Biochemist: A glutamate stands out at this site on a Burkholderiales cytidine deaminase, the lone charge among the small or nonpolar residues of its strands. The binder is a nanobody, numbered sequentially rather than by an antibody scheme.

The target sequence is MTHHALIEAAKAAREKAYAPYSNFKVGAALVTNDGKVFHGCNVENASYGLCNCAERTALFSALAAGYRPGEFAAIAVVGETHGPIAPCGACRQVMIELGKPTLEVVLTNMQGDVRVTSAGDLLPDAFYLA

The starting nanobody is QVQLQESGGGLVQAGGSLRLSCAASGNTSGLYNMGWYRQAPGKEREFVAAITRRGYTNYADSVKGRFTISRDNAKNTVYLQMNSLKPEDTAVYYCASLALEYWGQGTQVTVSS

The predicted pose of the binder on its target:
Amino acid sequence: MTHHALIEAAKAAREKAYAPYSNFKVGAALVTNDGKVFHGCNVENASYGLCNCAERTALFSALAAGYRPGEFAAIAVVGETHGPIAPCGACRQVMIELGKPTLEVVLTNMQGDVRVTSAGDLLPDAFYLA
Amino acid sequence: QVQLQESGGGLVQAGGSLRLSCAASGNTSGLYNMGWYRQAPGKEREFVAAITRRGYTNYADSVKGRFTISRDNAKNTVYLQMNSLKPEDTAVYYCASLALEYWGQGTQVTVSS
């Protein structure tokens, strides 16, 4: 699967976002090491601490389908931002725990700007429990 | 656009070592994370190891402690050092980008008992 195809999947997922409070829609598409794709979109709540990001939705769905940490090749994340979207700190922690530092992260926007990085580069010196 | 070429496969006795190389050519500016996969006869392709541009690594449980992935960014080359080889490591080994966009043609590794 190309970066372009993964980004298009993330854009399609973004259209399903539930974001009535911010009107800021985010989509994510996660590809596994064996080529299966999982999708996510952000889901807001009136209690803002209960909001769930697109990245977390995609990763949680993959584990619920039976995939285990470290079995993911890449995730694309898209939002309507000036430059490529920046994942929040909570999503960076989830991506590094479930995707490991090697998870490739493709960050983009609705204008075609793309930044390719990794979960490890997004969260250096991440917190772990042994 | 990007071509990946594996080398270094061959026949080796159990307990032996091999070093695989993966040379990338073409427009390599988009190659951030690279990995090794393998496929034994009659089995699905499975993940072996991955490395990021900055050197973070991840390994399948079956190879941890025996295999080491490394890279030389100046040469656009990724290596897999395979030590303490077992007959169950026999497979075709593929180099790939982690988005699974580009794949090499594969190199055969055969471990005899």

How should I read the answers?

Structural biologist: Every structure and outcome here is a computed prediction, plausible but unconfirmed by measurement. Each trial makes replacements in the best nanobody so far, which we call the template.

Biochemist: The first replacement is Y32Q, in CDR1. What does it do?

Structural biologist: The starting nanobody has no reliable placement, so the tyrosine has no contacts to report. The replacement is expected to help, and it enters the template. Q32 rests against target V116, and a slimmer, flexible side chain may fit that strand more easily than a ring.

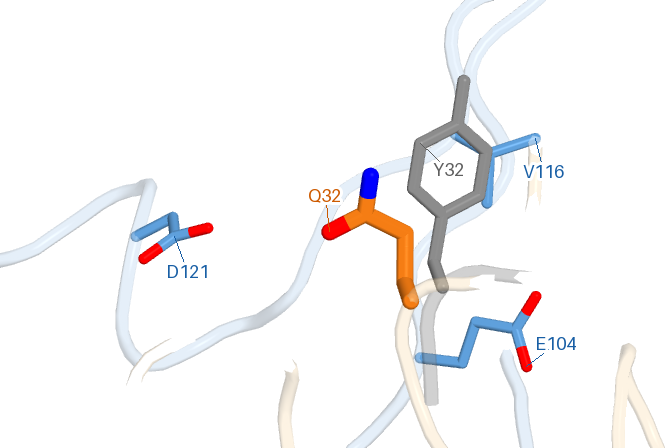
Y32Q near target E104, V116 and D121, with the old side chain gray, the new one orange and target residues blue. Each close-up shows one of several predicted models, with close polar atoms joined by dashes; the discussion ignores those that don't recur across predictions.

Biochemist: What about L100F, in CDR3?

Structural biologist: L100 lies against target A73. Phenylalanine is expected to hurt here, so the template keeps leucine. The complex becomes uncertain, leaving no contacts to explain why.

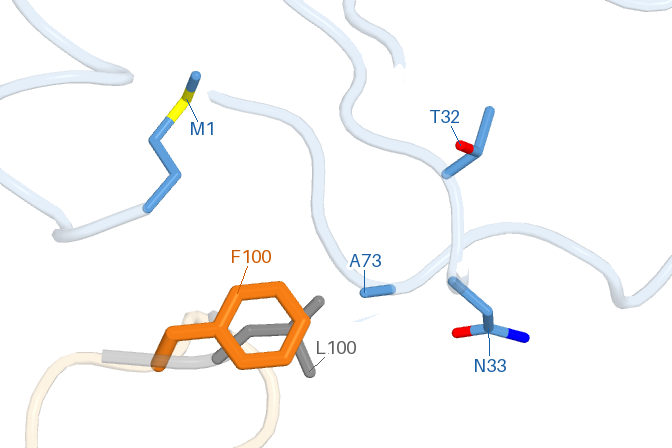
L100F beside target M1, T32, N33 and A73.

Biochemist: And A50V with Y56I, both in CDR2?

Structural biologist: A50 grazes target T102, while Y56 covers target P101 and G120. The pair is expected to hurt. No dependable arrangement emerges; losing the flat ring could matter, but so could crowding from valine.

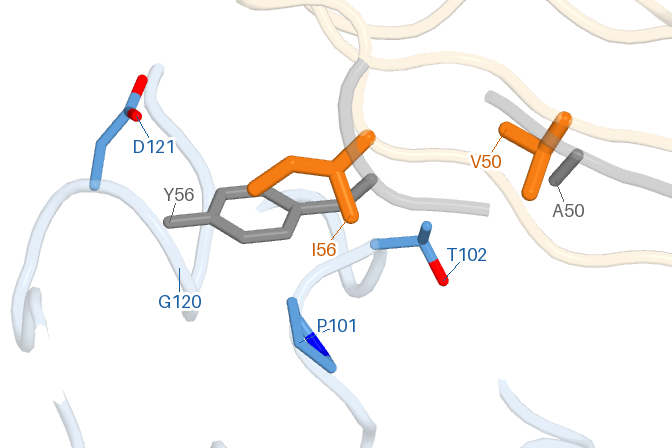
Y56I and A50V with target P101, T102, G120 and D121.

Biochemist: How does T52R in CDR2 fare with A99I in CDR3?

Structural biologist: T52 touches target T102, and the backbone of A99 hydrogen-bonds to that strand glutamate, target E104. This trial is expected to hurt badly. The nanobody can no longer be placed with confidence, perhaps because one or both larger side chains lack room.

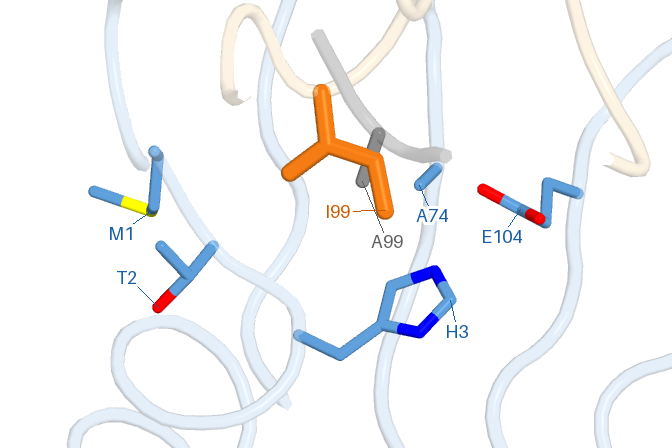
A99I among target M1, T2, H3, A74 and E104.

Biochemist: What happens with N33R in CDR1 plus L100F?

Structural biologist: Binder N33 hydrogen-bonds to the backbone of target T102 and leans on E104, while L100 meets target A73. Together they are expected to help greatly, and both join the template. R33 hydrogen-bonds to the target's own N33 and the backbone of F72 and A73. It also lies along target A73 and E104, bonding to the latter through its backbone. F100 contacts target V31, N33 and A73. Elsewhere, binder Y56 gains a hydrogen bond to the target G120 backbone, and binder Y37 loses its bond to target N33. Since L100F alone is unfavorable, arginine probably makes the difference, its long arm delivering hydrogen-bond donors to backbone carbonyls.

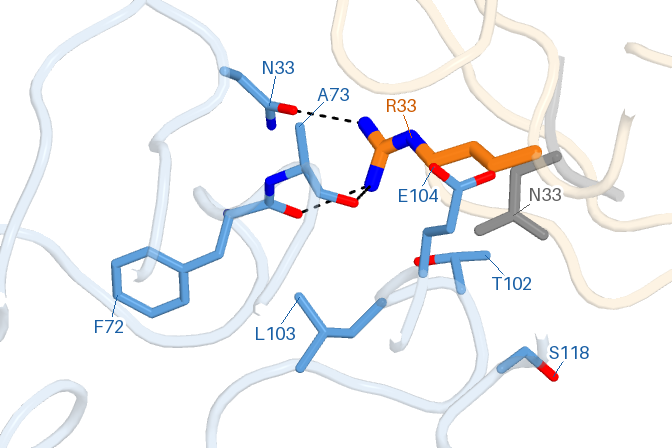
Binder N33R with target N33, F72, A73, T102 and E104.

Biochemist: R33K keeps the positive charge. What is the prediction?

Structural biologist: R33 ties together target N33, F72, A73 and E104. Lysine is expected to hurt a great deal. It bonds to the backbone of target A73 and T102 and retains E104, but misses N33 and F72. Charge alone seems insufficient: an amine cannot spread hydrogen bonds as arginine's broad guanidinium group can.

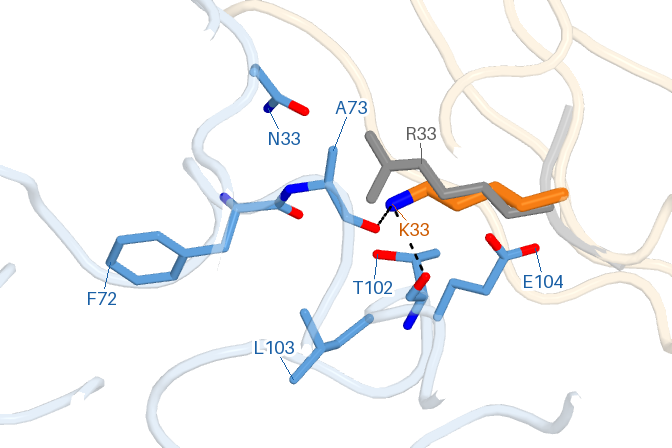
R33K beside target N33, F72, A73, T102 and E104.

Biochemist: Suppose R33K comes with A99Y?

Structural biologist: R33 has that same network, and A99 now only brushes target M1, H3, A74 and E104. The combination is expected to hurt severely. Y99 spreads across target M1, T2, H3, L6, A73 and A74, bonding to the backbone of T2 and H3. However, K33 again misses target N33 and F72, binder Q32 leaves V116, and binder F100 leaves V31 and A73. The added surface apparently cannot repay those losses.

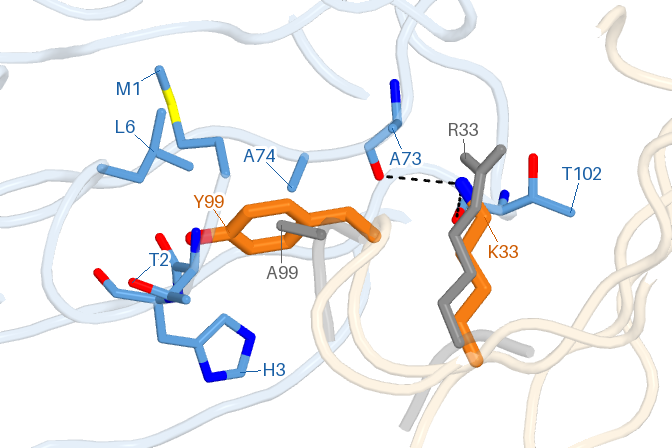
A99Y and R33K with target M1, T2, H3, L6, A73, A74 and T102.

Biochemist: What of L98V and E101S, in CDR3?

Structural biologist: L98 touches target H3, while E101 touches target T2 and bonds to the H3 backbone. These are expected to make little difference, so the template stands. V98 meets target A73, and S101 stays on T2 with a backbone hydrogen bond. Binder F100 trades target V31 and N33 for H3, and R33 loses its bond to target F72. Gains and losses may roughly cancel.

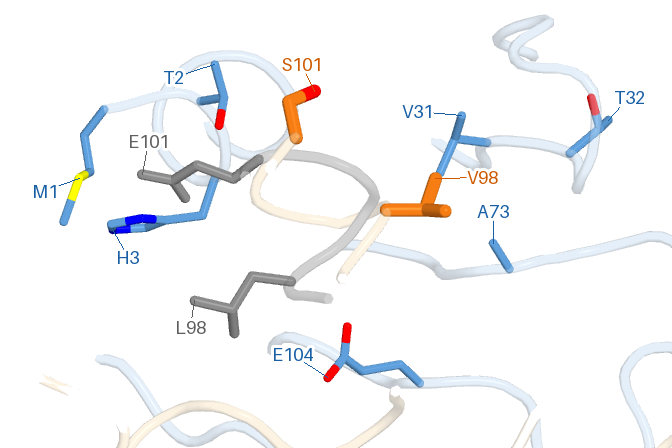
E101S and L98V near target T2, H3, V31 and A73.

Biochemist: How about Y56F with L98R?

Structural biologist: Y56 sits on target P101 and G120, bonding to the G120 backbone, and L98 rests on target H3. The pair is expected to help, and both are carried forward. F56 keeps the ring's packing without the hydrogen bond, while R98 both touches and hydrogen-bonds to target H3. The hydroxyl therefore looks dispensable and the new bond may be useful, though neither replacement can be credited separately.

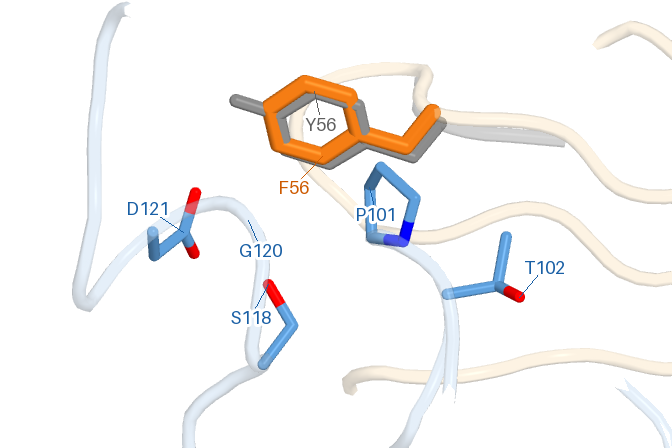
Y56F beside target P101, T102, G120 and D121.

Biochemist: And T52L with R98Y?

Structural biologist: T52 contacts target T102, and R98 has its bond to target H3. This is expected to hurt considerably. L52 still meets T102, and Y98 lies against target H3 and E104 without that bond. Binder Q32 loses target T117, and backbone bonds from A99 to target E104 and from F100 to target M1 disappear. The ring may displace CDR3, although leucine could share the blame.

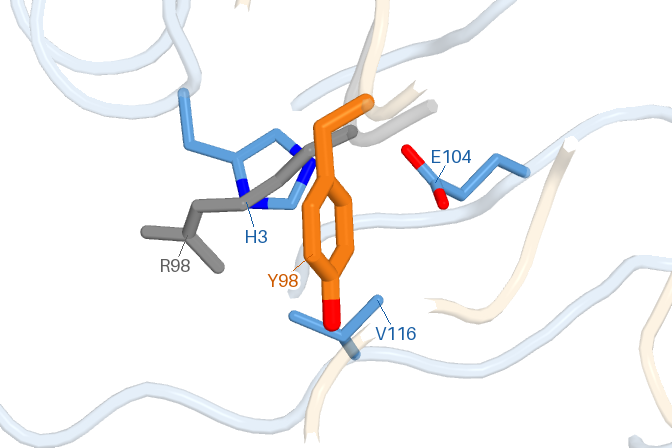
R98Y with target H3, E104 and V116.

Biochemist: What does R33K do alongside N58R, in CDR2?

Structural biologist: In this template, R33 bonds to target N33 and the backbone of F72 and T102. N58 bonds to the target G70 backbone and touches T102. The trial is expected to hurt greatly. R58 bonds to the backbone of target P69 and G70 and reaches K100, binder Y37 regains target N33, and binder R54 meets D121. Yet K33 again lacks the target N33 and F72 bonds, which plausibly outweighs those additions.

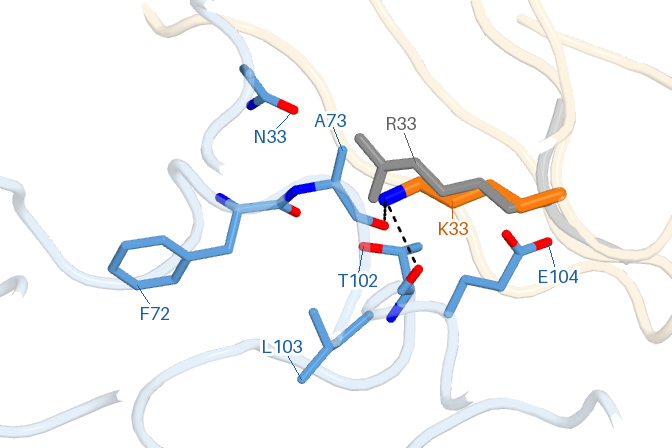
R33K among target N33, F72, A73, T102 and E104.

Biochemist: What if two rings become leucines, F56L and F100L?

Structural biologist: F56 covers target P101 and G120. F100 lies against target V31, N33 and A73, with a backbone bond to M1. The leucines are expected to hurt. L56 keeps the same partners, but L100 loses V31 and M1. Binder N58 exchanges its target G70 bond for contact with K100, while Y37 and A50 pick up target N33 and T102 respectively. Leucine may cover these patches less fully than a ring does.

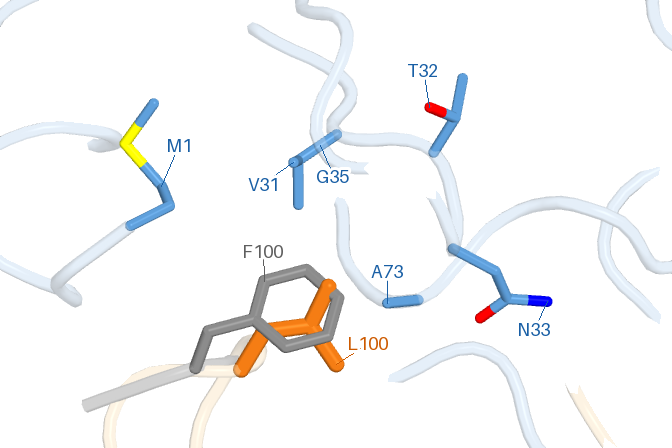
F100L near target M1, V31, N33 and A73.

Biochemist: And R33F together with F100L?

Structural biologist: R33 bonds to target N33, F72, T102 and E104, and F100 occupies the patch around target V31. These replacements are expected to hurt sharply. F33 settles against target T102, L103, E104 and S118 with no hydrogen bonds, and L100 loses V31. Binder Y37 gains target N33, while Q32 leaves target E104. A nonpolar ring probably cannot substitute for arginine's polar network.

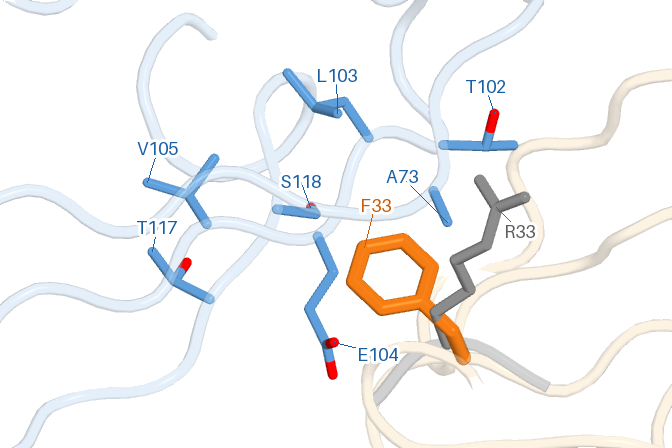
R33F with target T102, L103, E104 and S118.

Biochemist: How do F56Y and F100E come out?

Structural biologist: F56 rests on target P101 and G120, and F100 on target V31, N33 and A73. The pair is expected to hurt. Y56 restores the G120 backbone bond, but E100 keeps only A73 and the backbone link to M1. Binder Y37 and A99 gain bonds to target N33 and M1 respectively, and Q32 loses target V116. A carboxylate likely suits this partly nonpolar patch poorly, though its effect is not isolated.

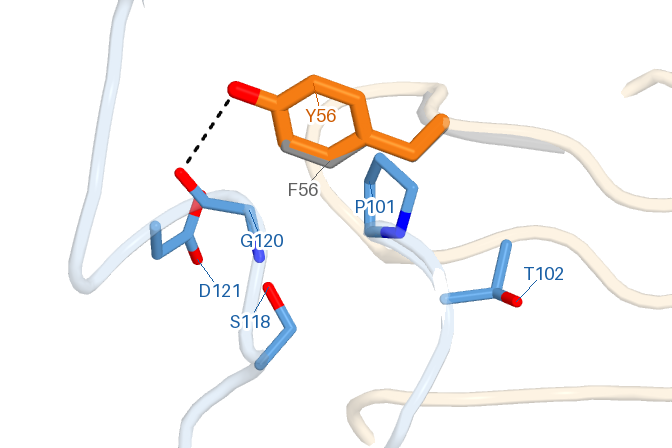
F56Y beside target P101, T102, G120 and D121.

Biochemist: What about F56G by itself?

Structural biologist: The ring lies over target P101 and G120, and removing it is expected to hurt a lot. G56 merely skims target T102, although binder R54 gains packing against D121. Rings sit well on proline and on the backbone that glycine leaves exposed, so that lost surface is a likely cause. Glycine may also loosen CDR2.

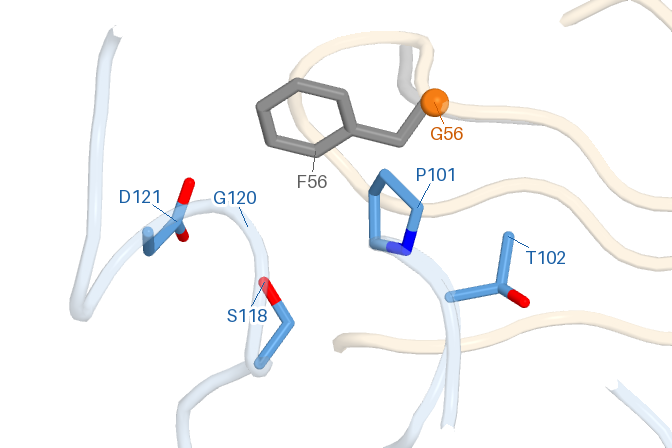
F56G near target P101, T102, G120 and D121.

Biochemist: And Q32S?

Structural biologist: Q32 now stretches across target E104, V116, T117 and S118. Serine is expected to hurt. It makes only glancing contact with the first three, suggesting it is too short to span these strands.

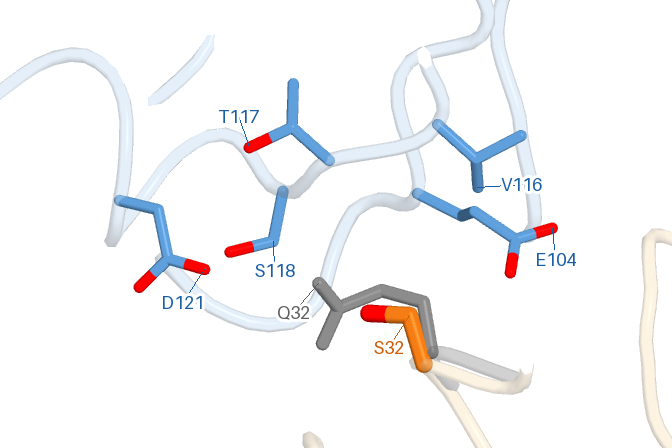
Q32S with target E104, V116, T117 and S118.

Biochemist: What follows from F56G plus F100K?

Structural biologist: F56 covers target P101 and G120, and F100 covers target V31, N33 and A73. This is expected to hurt heavily. The model finds no trustworthy placement, possibly because both aromatic contacts vanish at once.

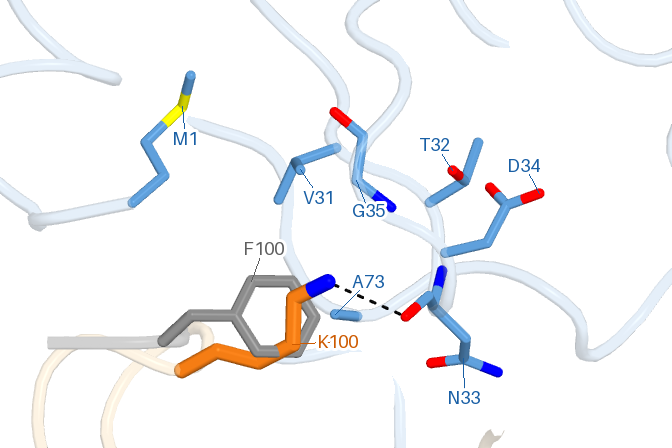
F100K among target M1, V31, N33 and A73.

Biochemist: How does N58L fare with A99K?

Structural biologist: N58 bonds to the target G70 backbone and touches T102, while the A99 backbone bonds to target E104. The pair is expected to hurt substantially. L58 touches G70 and T102 without bonding, and K99 meets target H3 instead of E104. Binder R98 loses its H3 bond and F100 loses target M1 and N33, though R54 gains packing on target D121. Lysine may crowd CDR3, and leucine cannot replace an amide's hydrogen bond.

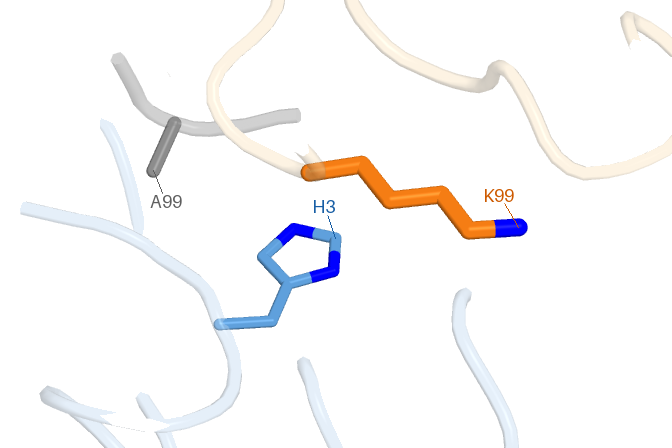
A99K near target H3, with the old binder laid onto the new pose.

Biochemist: Which design comes out best overall?

Structural biologist: The one carrying Y32Q, N33R, Y56F, L98R and L100F. Together these are expected to help greatly relative to the start, and the interface is confidently predicted.

Its sequence is QVQLQESGGGLVQAGGSLRLSCAASGNTSGLQRMGWYRQAPGKEREFVAAITRRGFTNYADSVKGRFTISRDNAKNTVYLQMNSLKPEDTAVYYCASRAFEYWGQGTQVTVSS

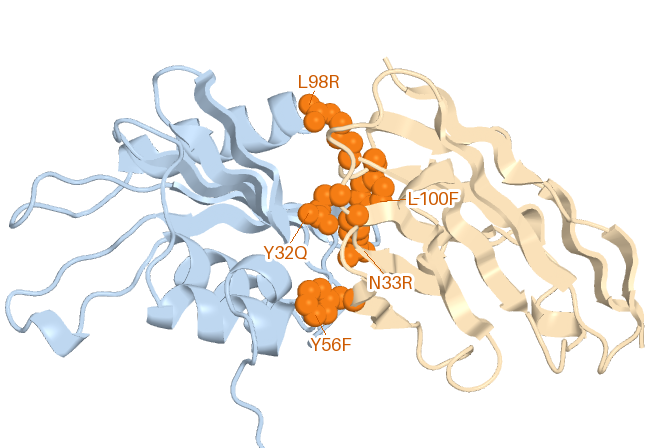
The whole final complex, with the target pale blue, the binder pale orange and side chains that differ from the start as orange spheres.

Biochemist: So what does this target want from a binder?

Structural biologist: The predictions favor arginine at binder position 33, bonding to target N33 and the backbone of F72 and T102 while lying along E104. They favor rings at 56, over target P101 and G120, and at 100, against target V31, N33 and A73, the latter only in company with R33. Glutamine at 32 suits the strand around target V116 better than tyrosine or serine.

In support, the preferred design bonds R98 to target H3, N58 to the target G70 backbone and the backbone of a small A99 to target E104, with a salt bridge from R54 to target D121. The predictions argue against lysine at 33 and glycine at 56. From paired replacements, and so less firmly, they also discourage phenylalanine at 33, charge at 100 and bulk at 52 or 99. Extra contacts are not expected to help when they come at the cost of the arginine's hydrogen-bond network.